A protein surface crowded with carboxylates is awkward to recognize. Its charged groups are well solvated, and a partner that covers them must make up for the water it displaces while also fitting the nonpolar side chains between them. The bacterial phosphate regulon transcriptional regulatory protein PhoB presents such a site, with glutamates, an arginine and several hydrophobic residues spread over helices and a loop.

Target sequence: MVYRGGKEILLNRHEFEILVYLASHPGWVRSKEQIYEAVWTEEVMDYENAVMWCISQLRKKLRNNPKRMPYIETVWGMGYKFNSGI

The binder is an antibody Fv, with VH and VL each numbered sequentially along the chain.

Starting design: VH: EVQLLESGGGLVQPGGSLRLSCAASGFTFSNFEMSWVRQAPGKGLEWVSSITKLGNLTYYADSVKGRFTISRDNSKNTLYLQMNSLRAEDTAVYYCARQPRPLGSPEEKQPVWGQGTTVTVSS VL: QAVLTQPASLSASPGASASLTCTLRSGINVGGYIIYWYQQKPGSPPQYLLRYLSDSKKQQGSGVPSRFSGSKDASANAGILLISGLQSEDEADYYCMIYYDDGWVFGGGTKLTVL

Structure prediction before any mutation:
């Protein structure tokens, strides 16, 4: 369960697990393959799309932000990382 | 050789507690999500609980929520199930299961089950 | 309504084929799910047979004969386990399974009798 500004944000299992995976090592860049390996239990038809979709939804749900920097940053050509808010 | 060996089953009274263990060998335990599955006498298979690779997320069937706790110790290659407030309907063979790894080798993409340990809950 | 429905029993003759169905609940599309199949004989743990997502994403379990195969029937919203060339040792309980709603869900099982 995740809260922002005193409100509960509803994340599905994959969205929540991605958040936890990235936030456990802020600043570490994780590829789509690494995220998929860490978070998905089942083989899917197109894991890169599945990861991208979950990241998109996660960013959208976390966007109401009094901070200036997004929590999840794309590192082009490499993957995604978590910004601790600094 | 990939092996899962359950232990800790036995006879217990209703309201009692038991802790099941599953010793894993022959594979990198920390790369796999693990599950418990049970089968009551003469009945079908029922998923009980799952735990993520690092142990940071746990999931439970509604029938056991609040009473059972899944955990793992990756340094000991061991999966656990703490069962509290046991009821007669918890009587079953309990299987430890290694879930498929989506990007693994062909062997790692197969589910693997142990031989089971029997839990009997009766007065 | 159960997530997965299997007929309770099925009979077939030696040498014939048996088609075991695993029907998903209305509102859950079979096309998006890997269907796992298990065989269980009395007194033994379940044995993994195979899994099927699509013809390009399927796997035969180690040591499982090629006469066992998986497929889907989209019009029936069902996974299918086909056993051809039935042998007496194929007499067993058969379970299907999917990963659904953060957990594993099993069908009720089909008892296959080889007459």
């Amino acid at each position: 369960m995740v809260y922002r500004g005193g409100k509960e944000i509803l994340l599905n299992r994959h969205e929540f697990e991605i958040l936890v995976y990235l936030a456990s090592h802020p600043g570490w860049v994780r590829s789509k393959e690494q995220i998929y390996e860490a978070v998905w239990t089942e083989e899917v038809m197109d894991y890169e799309n599945a990861v991208m979709w979950c990241i998109s939804q996660l960013r959208k749900k976390l966007r109401n932000n009094p901070k200036r920097m997004p929590y999840i940053e794309t590192v082009w050509g490499m993957g995604y990382k978590f910004n601790s808010g600094i | 050789e990939v092996q899962l060996l359950e232990s800790g089953g036995g006879l217990v009274q209703p309201g009692g507690s038991l802790r099941l263990s599953c010793a894993a060998s022959g594979f990198t335990f920390s790369n796999f999500e693990m599950s418990w599955v049970r089968q009551a006498p003469g009945k079908g298979l029922e998923w009980v609980s799952s735990i993520t690779k690092l142990g940071n997320l746990t999931y439970y069937a509604d029938s056991v929520k609040g009473r059972f706790t899944i955990s793992r110790d990756n340094s000991k290659n061991t999966l656990y199930l703490q069962m509290n407030s046991l009821r007669a309907e918890d009587t079953a063979v309990y299987y430890c299961a290694r879930q498929p790894r989506p990007l693994g080798s062909p062997e790692e993409k197969q589910p693997v089950w142990g031989q089971g340990t029997t839990v009997t809950v009766s007065s | 309504q159960a997530v997965l429905t299997q007929p309770a029993s099925l009979s077939a003759s030696p040498g014939a084929s048996a088609s075991l169905t695993c029907t998903l609940r209305s509102g859950i599309n079979v096309g998006g799910y890997i269907i796992y199949w298990y065989q269980q004989k009395p007194g033994s743990p379940p044995q993994y047979l195979l899994r099927y997502l699509s013809d390009s994403k399927k796997q035969q379990g180690s040591g499982v004969p090629s006469r066992f195969s998986g497929s889907k029937d989209a019009s029936a919203n069902a996974g299918i386990l086909l056993i051809s060339g039935l042998q007496s040792e194929d007499e067993a309980d058969y379970y299907c399974m999917i990963y659904y709603d953060d957990g594993w869900v099993f069908g009720g099982g089909t008892k296959l009798t080889v007459l």

All structures and outcomes here are computed predictions, and none has been tested by experiment. Each round makes one change to the best design so far and is judged against it.

## Round 1: VL Trp104

Glutamate goes in place of VL Trp104, a CDR-L3 residue with no steady contact with PhoB. Predicted binding is about the same, and the starting design is retained.

The glutamate does not engage the target either. Other contacts shift: VH Lys109 gains a salt bridge to target Glu43, for example, while VH Tyr59 and VL Tyr99 lose hydrogen bonds to target Arg13. The gains and losses may roughly cancel.

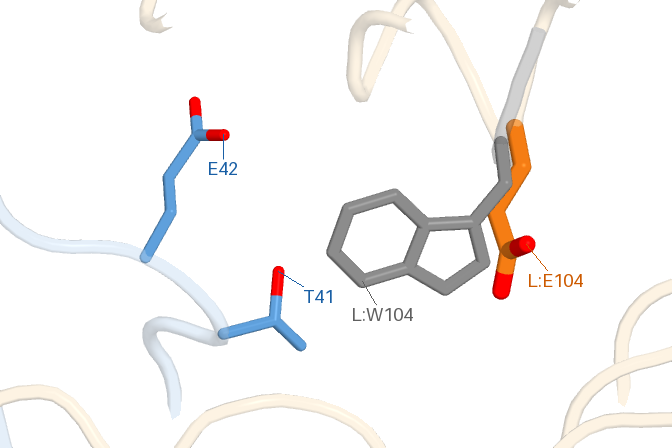
Glutamate (orange) in place of VL Trp104 (gray), with target Thr41 and Glu42 in blue. Only one of the repeated predictions is pictured each time, with dashes for its possible hydrogen bonds; the text goes by what most predictions agree on, which may be fewer bonds.

## Round 2: VH Arg101

In CDR-H3, VH Arg101 lies against target Glu37 and forms a salt bridge with it. Aspartate in place of this arginine is predicted to weaken binding and is set aside.

The variant has no reliable bound arrangement. Reversing the charge probably turns an attraction to Glu37 into a repulsion.

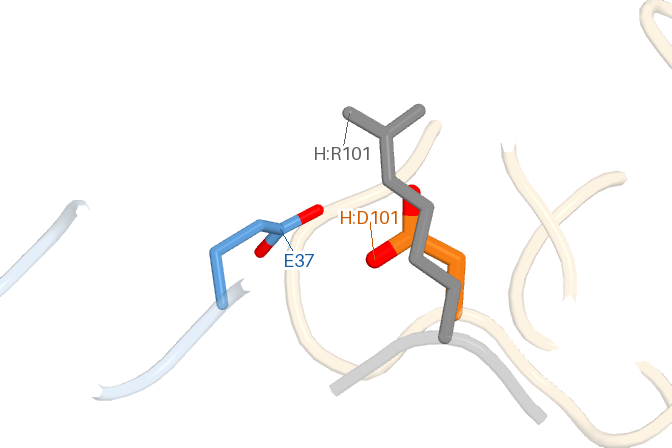
Aspartate in place of VH Arg101, laid onto the earlier design's pose, with target Glu37.

## Round 3: VH Lys109

This round puts methionine in place of VH Lys109, a CDR-H3 residue that only grazes target Glu43. The modelled interaction gets weaker, so lysine stays.

The new contacts are uncertain. Methionine is long and flexible like lysine but neutral, which suggests that the charge helps even without close contact.

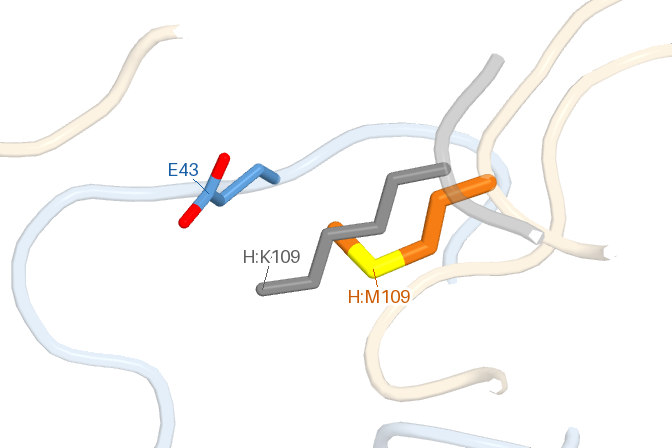
Methionine in place of VH Lys109, with target Glu43.

## Round 4: VH Arg101

With tryptophan in place of VH Arg101, the salt-bridge partner of target Glu37, the Fv is predicted to bind worse. Arginine is kept.

The complex cannot be placed with confidence. An indole offers a broad packing surface, but that apparently does not compensate for a lost ion pair.

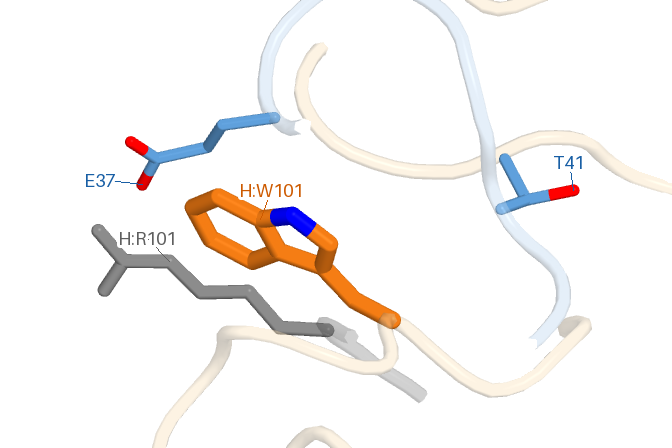
Tryptophan in place of VH Arg101, with target Glu37 and Thr41.

## Round 5: VH Lys109

Phenylalanine is tried in place of VH Lys109, which sits just within reach of target Glu43. Predicted binding is weaker, and the change is dropped.

No dependable pose emerges. Since both a flexible and an aromatic nonpolar residue fall short here, the missing positive charge is the likely common cause.

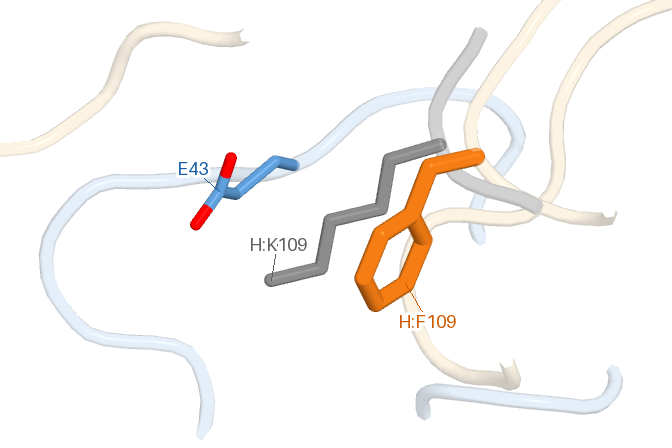
Phenylalanine in place of VH Lys109, with target Glu43.

## Round 6: VL Leu53

VL Leu53, in CDR-L2, rests against target Met45. With alanine in its place, the design is predicted to bind more weakly, and leucine remains.

The variant's geometry is unresolved, but a lone methyl group is probably too short to preserve the hydrophobic contact with the methionine.

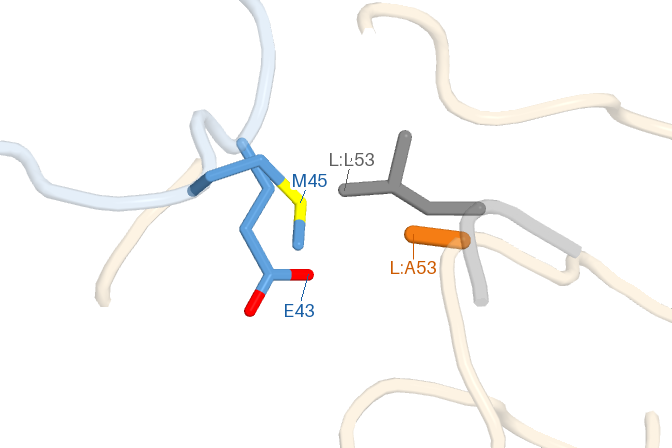
Alanine in place of VL Leu53, with target Glu43 and Met45.

## Round 7: VL Asp101

Serine goes in place of VL Asp101, a CDR-L3 residue that has no lasting contact with the target. The change is predicted to strengthen binding and is carried forward.

The serine only brushes target Arg13. Elsewhere, VH Leu57 gains packing with target Val20 and VH Pro102 with target Trp40, while Arg13 loses some contacts and VH Glu33 comes close to the like charge of target Glu17. These mixed shifts offer no clear explanation. Removing a negative charge that faces an acidic surface may be what helps.

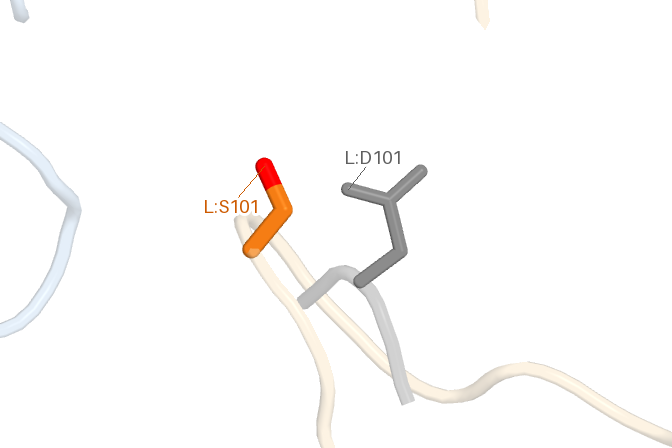
Serine in place of VL Asp101, with no target residue near enough to be drawn.

## Round 8: VH Pro102

VH Pro102 in CDR-H3 nestles among target Tyr36, Trp40, Thr41, Glu42 and Glu43. With leucine in place of the proline, the modelled interaction gets much weaker, and the change is discarded.

No trustworthy set of contacts results. Proline is compact and restricts the backbone, so leucine may both crowd this spot and loosen the shape of CDR-H3.

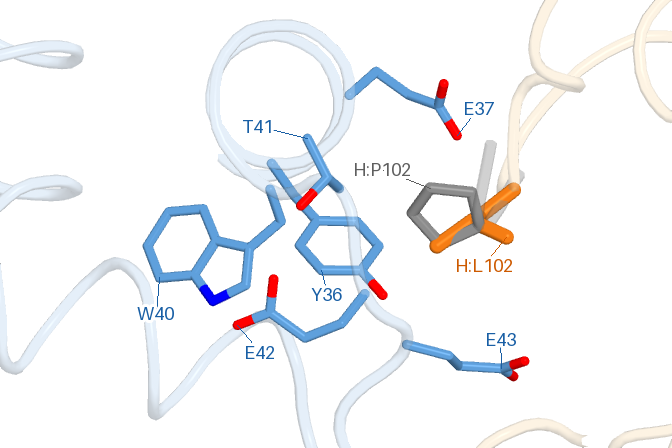
Leucine in place of VH Pro102, with target Tyr36, Glu37, Trp40, Thr41, Glu42 and Glu43.

## Round 9: VL Leu53

The change is isoleucine in place of VL Leu53, which now touches target Val44 as well as Met45. The variant is predicted to bind far worse, so leucine is retained.

Its placement on PhoB is uncertain. Isoleucine matches leucine in size but branches nearer the backbone. Together with the alanine result, this suggests that the position depends on leucine's reach and shape as well as its hydrophobicity.

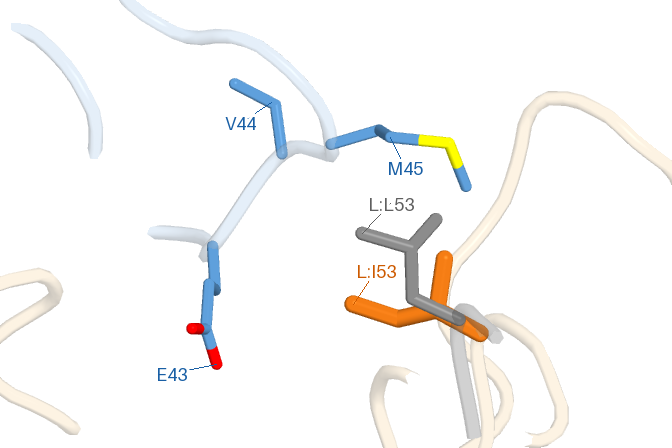
Isoleucine in place of VL Leu53, with target Glu43, Val44 and Met45.

## Round 10: VH Thr52

Methionine is put in place of VH Thr52, a CDR-H2 residue in marginal contact with target Glu17. Predicted binding is much weaker, and threonine stays.

The methionine packs against target Arg13 and Glu17, but VH Pro102 loses contact with target Glu43, and VL Ser54 with target Met45. The longer nonpolar chain may cover charged groups without satisfying them and nudge the Fv out of register.

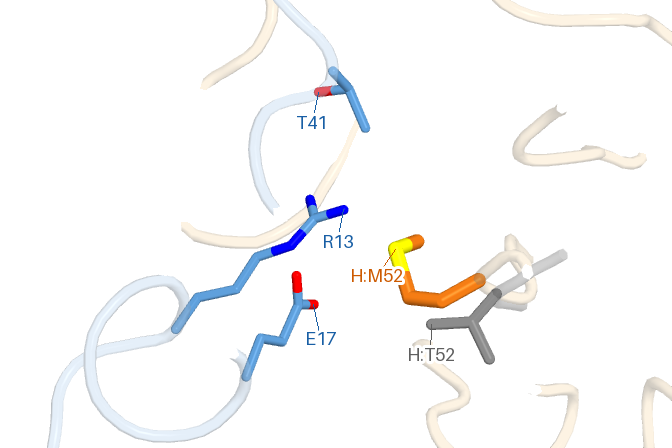
Methionine in place of VH Thr52, with target Arg13, Glu17 and Thr41.

## Round 11: VH Thr52

Aspartate in place of VH Thr52, at the fringe of target Glu17, is predicted to weaken binding greatly. It is not adopted.

The bound structure is too doubtful to interpret, though a carboxylate would be expected to repel Glu17. Both replacements are consistent with a need for a small, neutral, polar residue.

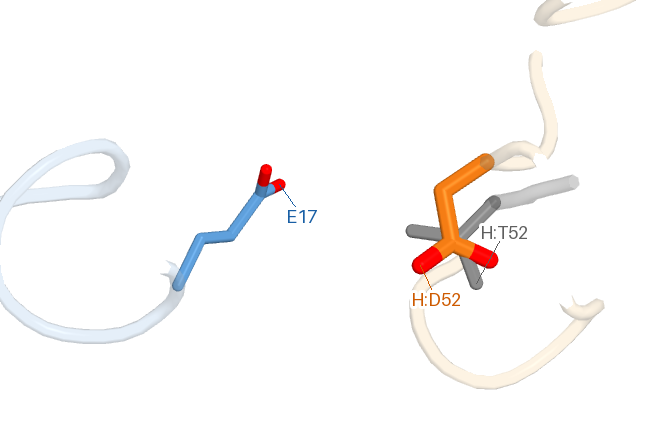
Aspartate in place of VH Thr52, with target Glu17.

## Round 12: VH Glu33

VH Glu33, in CDR-H1, forms a salt bridge with target Arg13, touches Thr41 and lies near the like charge of Glu17. With arginine in its place, the Fv is predicted to bind more tightly and becomes the best design so far.

The arginine pairs with target Glu17, hydrogen-bonds to the backbone of Ala38 and Val39, and keeps the Thr41 contact. It also sits near the positive target Arg13, which loses a backbone hydrogen bond with VL Asp102. One ion pair and one repulsion have thus been traded for another of each, so the guanidinium's added hydrogen bonds and the site's net negative charge probably tip the balance.

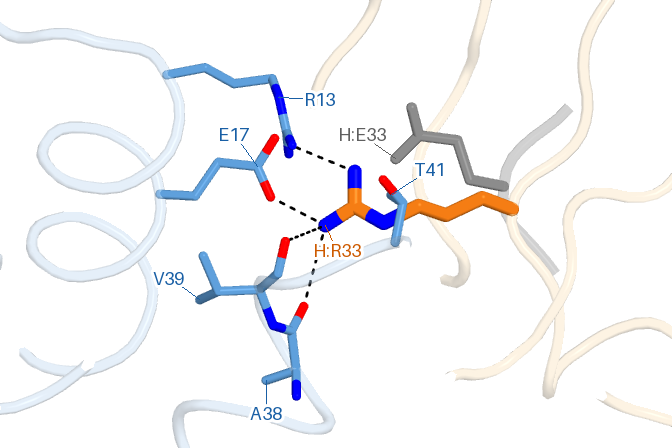
Arginine in place of VH Glu33, with target Arg13, Glu17, Ala38, Val39 and Thr41.

## Round 13: VL Tyr36

This round puts asparagine in place of VL Tyr36, a CDR-L1 residue that by now makes only glancing contact with target Glu42. The modelled interaction gets stronger, and the change is kept.

Asparagine has no persistent target contact, so the contacts do not explain the gain. A smaller side chain may simply leave more room for the target loop.

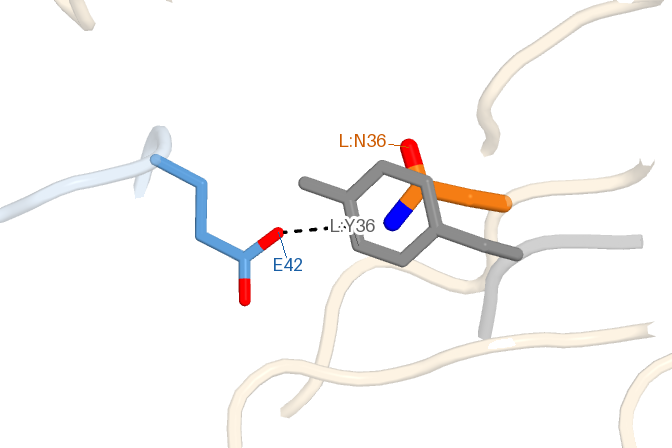
Asparagine in place of VL Tyr36, with target Glu42.

## Round 14: VH Arg101

Tyrosine goes in place of VH Arg101, which still packs and pairs with target Glu37. The design is predicted to bind more weakly, and arginine remains.

The ring lies against Glu37 but cannot form a salt bridge, and VH Lys53 loses its own bridge to that glutamate. All three replacements tried here remove the positive charge, which appears to be what this position chiefly supplies.

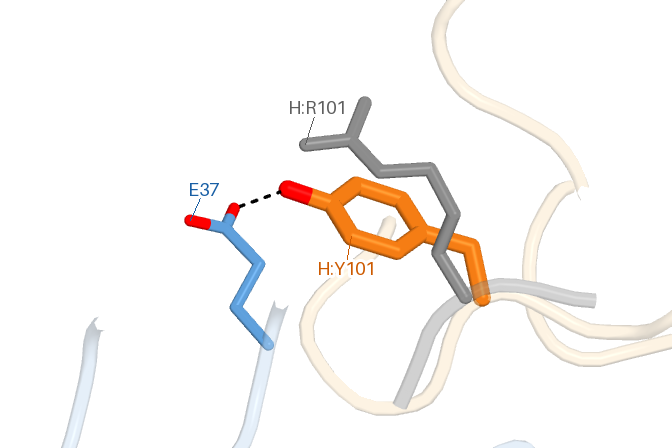
Tyrosine in place of VH Arg101, with target Glu37.

## Round 15: VH Leu57

VH Leu57, in CDR-H2, covers target Phe16, Glu17 and Val20 on one face of a helix. Tryptophan in place of the leucine is predicted to weaken binding and is set aside.

The indole still meets Phe16 and Val20 but no longer touches Glu17. A large, flat ring probably follows this surface less closely than leucine does.

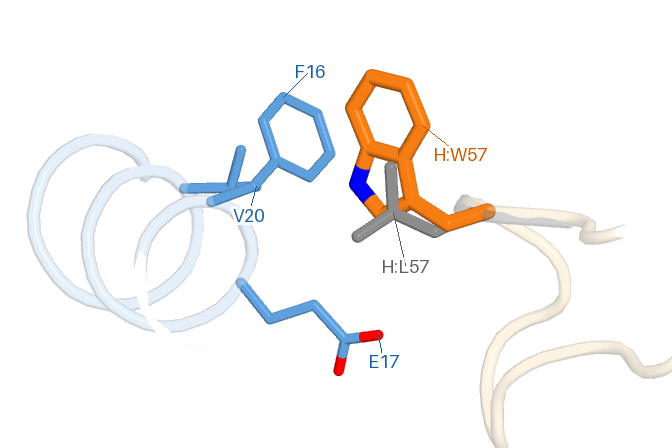
Tryptophan in place of VH Leu57, with target Phe16, Glu17 and Val20.

## What the site asks of a binder

The best design overall has serine in place of VL Asp101, arginine in place of VH Glu33 and asparagine in place of VL Tyr36. It is predicted to bind far better than the start, although its interface is modelled with only moderate confidence.

Final design: VH: EVQLLESGGGLVQPGGSLRLSCAASGFTFSNFRMSWVRQAPGKGLEWVSSITKLGNLTYYADSVKGRFTISRDNSKNTLYLQMNSLRAEDTAVYYCARQPRPLGSPEEKQPVWGQGTTVTVSS VL: QAVLTQPASLSASPGASASLTCTLRSGINVGGYIINWYQQKPGSPPQYLLRYLSDSKKQQGSGVPSRFSGSKDASANAGILLISGLQSEDEADYYCMIYYSDGWVFGGGTKLTVL

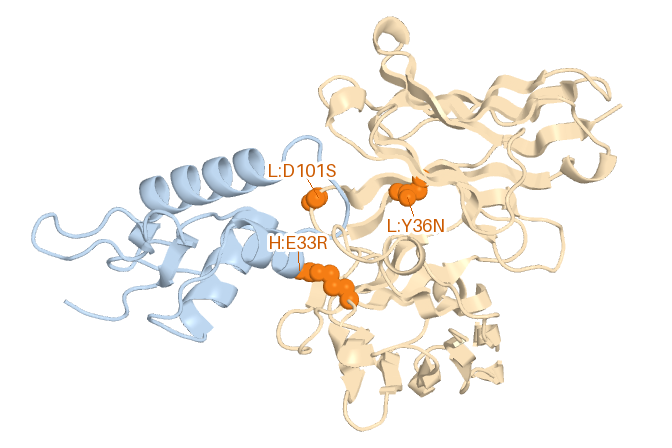
The whole final complex, with PhoB in pale blue, the Fv in pale orange and the side chains that differ from the start as orange spheres.

The predictions favor a binder that meets the target's glutamates with positive charge: VH Arg33 at Glu17, VH Arg101 and Lys53 at Glu37, and VH Lys109 with VL Arg51 and Lys57 at Glu43. Of these, only VH positions 33, 101 and 109 are tested directly. Also untested are VH Tyr59 and VL Tyr99, which add hydrogen bonds to target Glu17 and Arg13 respectively.

Between the charges, the predictions favor closely fitted nonpolar residues: proline at VH 102 against target Tyr36 and Trp40, leucine at VH 57 against target Phe16 and Val20, and leucine at VL 53 against target Val44 and Met45. Small, neutral, polar side chains suit the margins at VH 52, VL 36 and VL 101. The changes to avoid are placing a carboxylate beside a target glutamate, trading a paired cation for a neutral side chain, adding bulk at VH 52, 57 or 102, and reshaping VL Leu53, even to its isomer.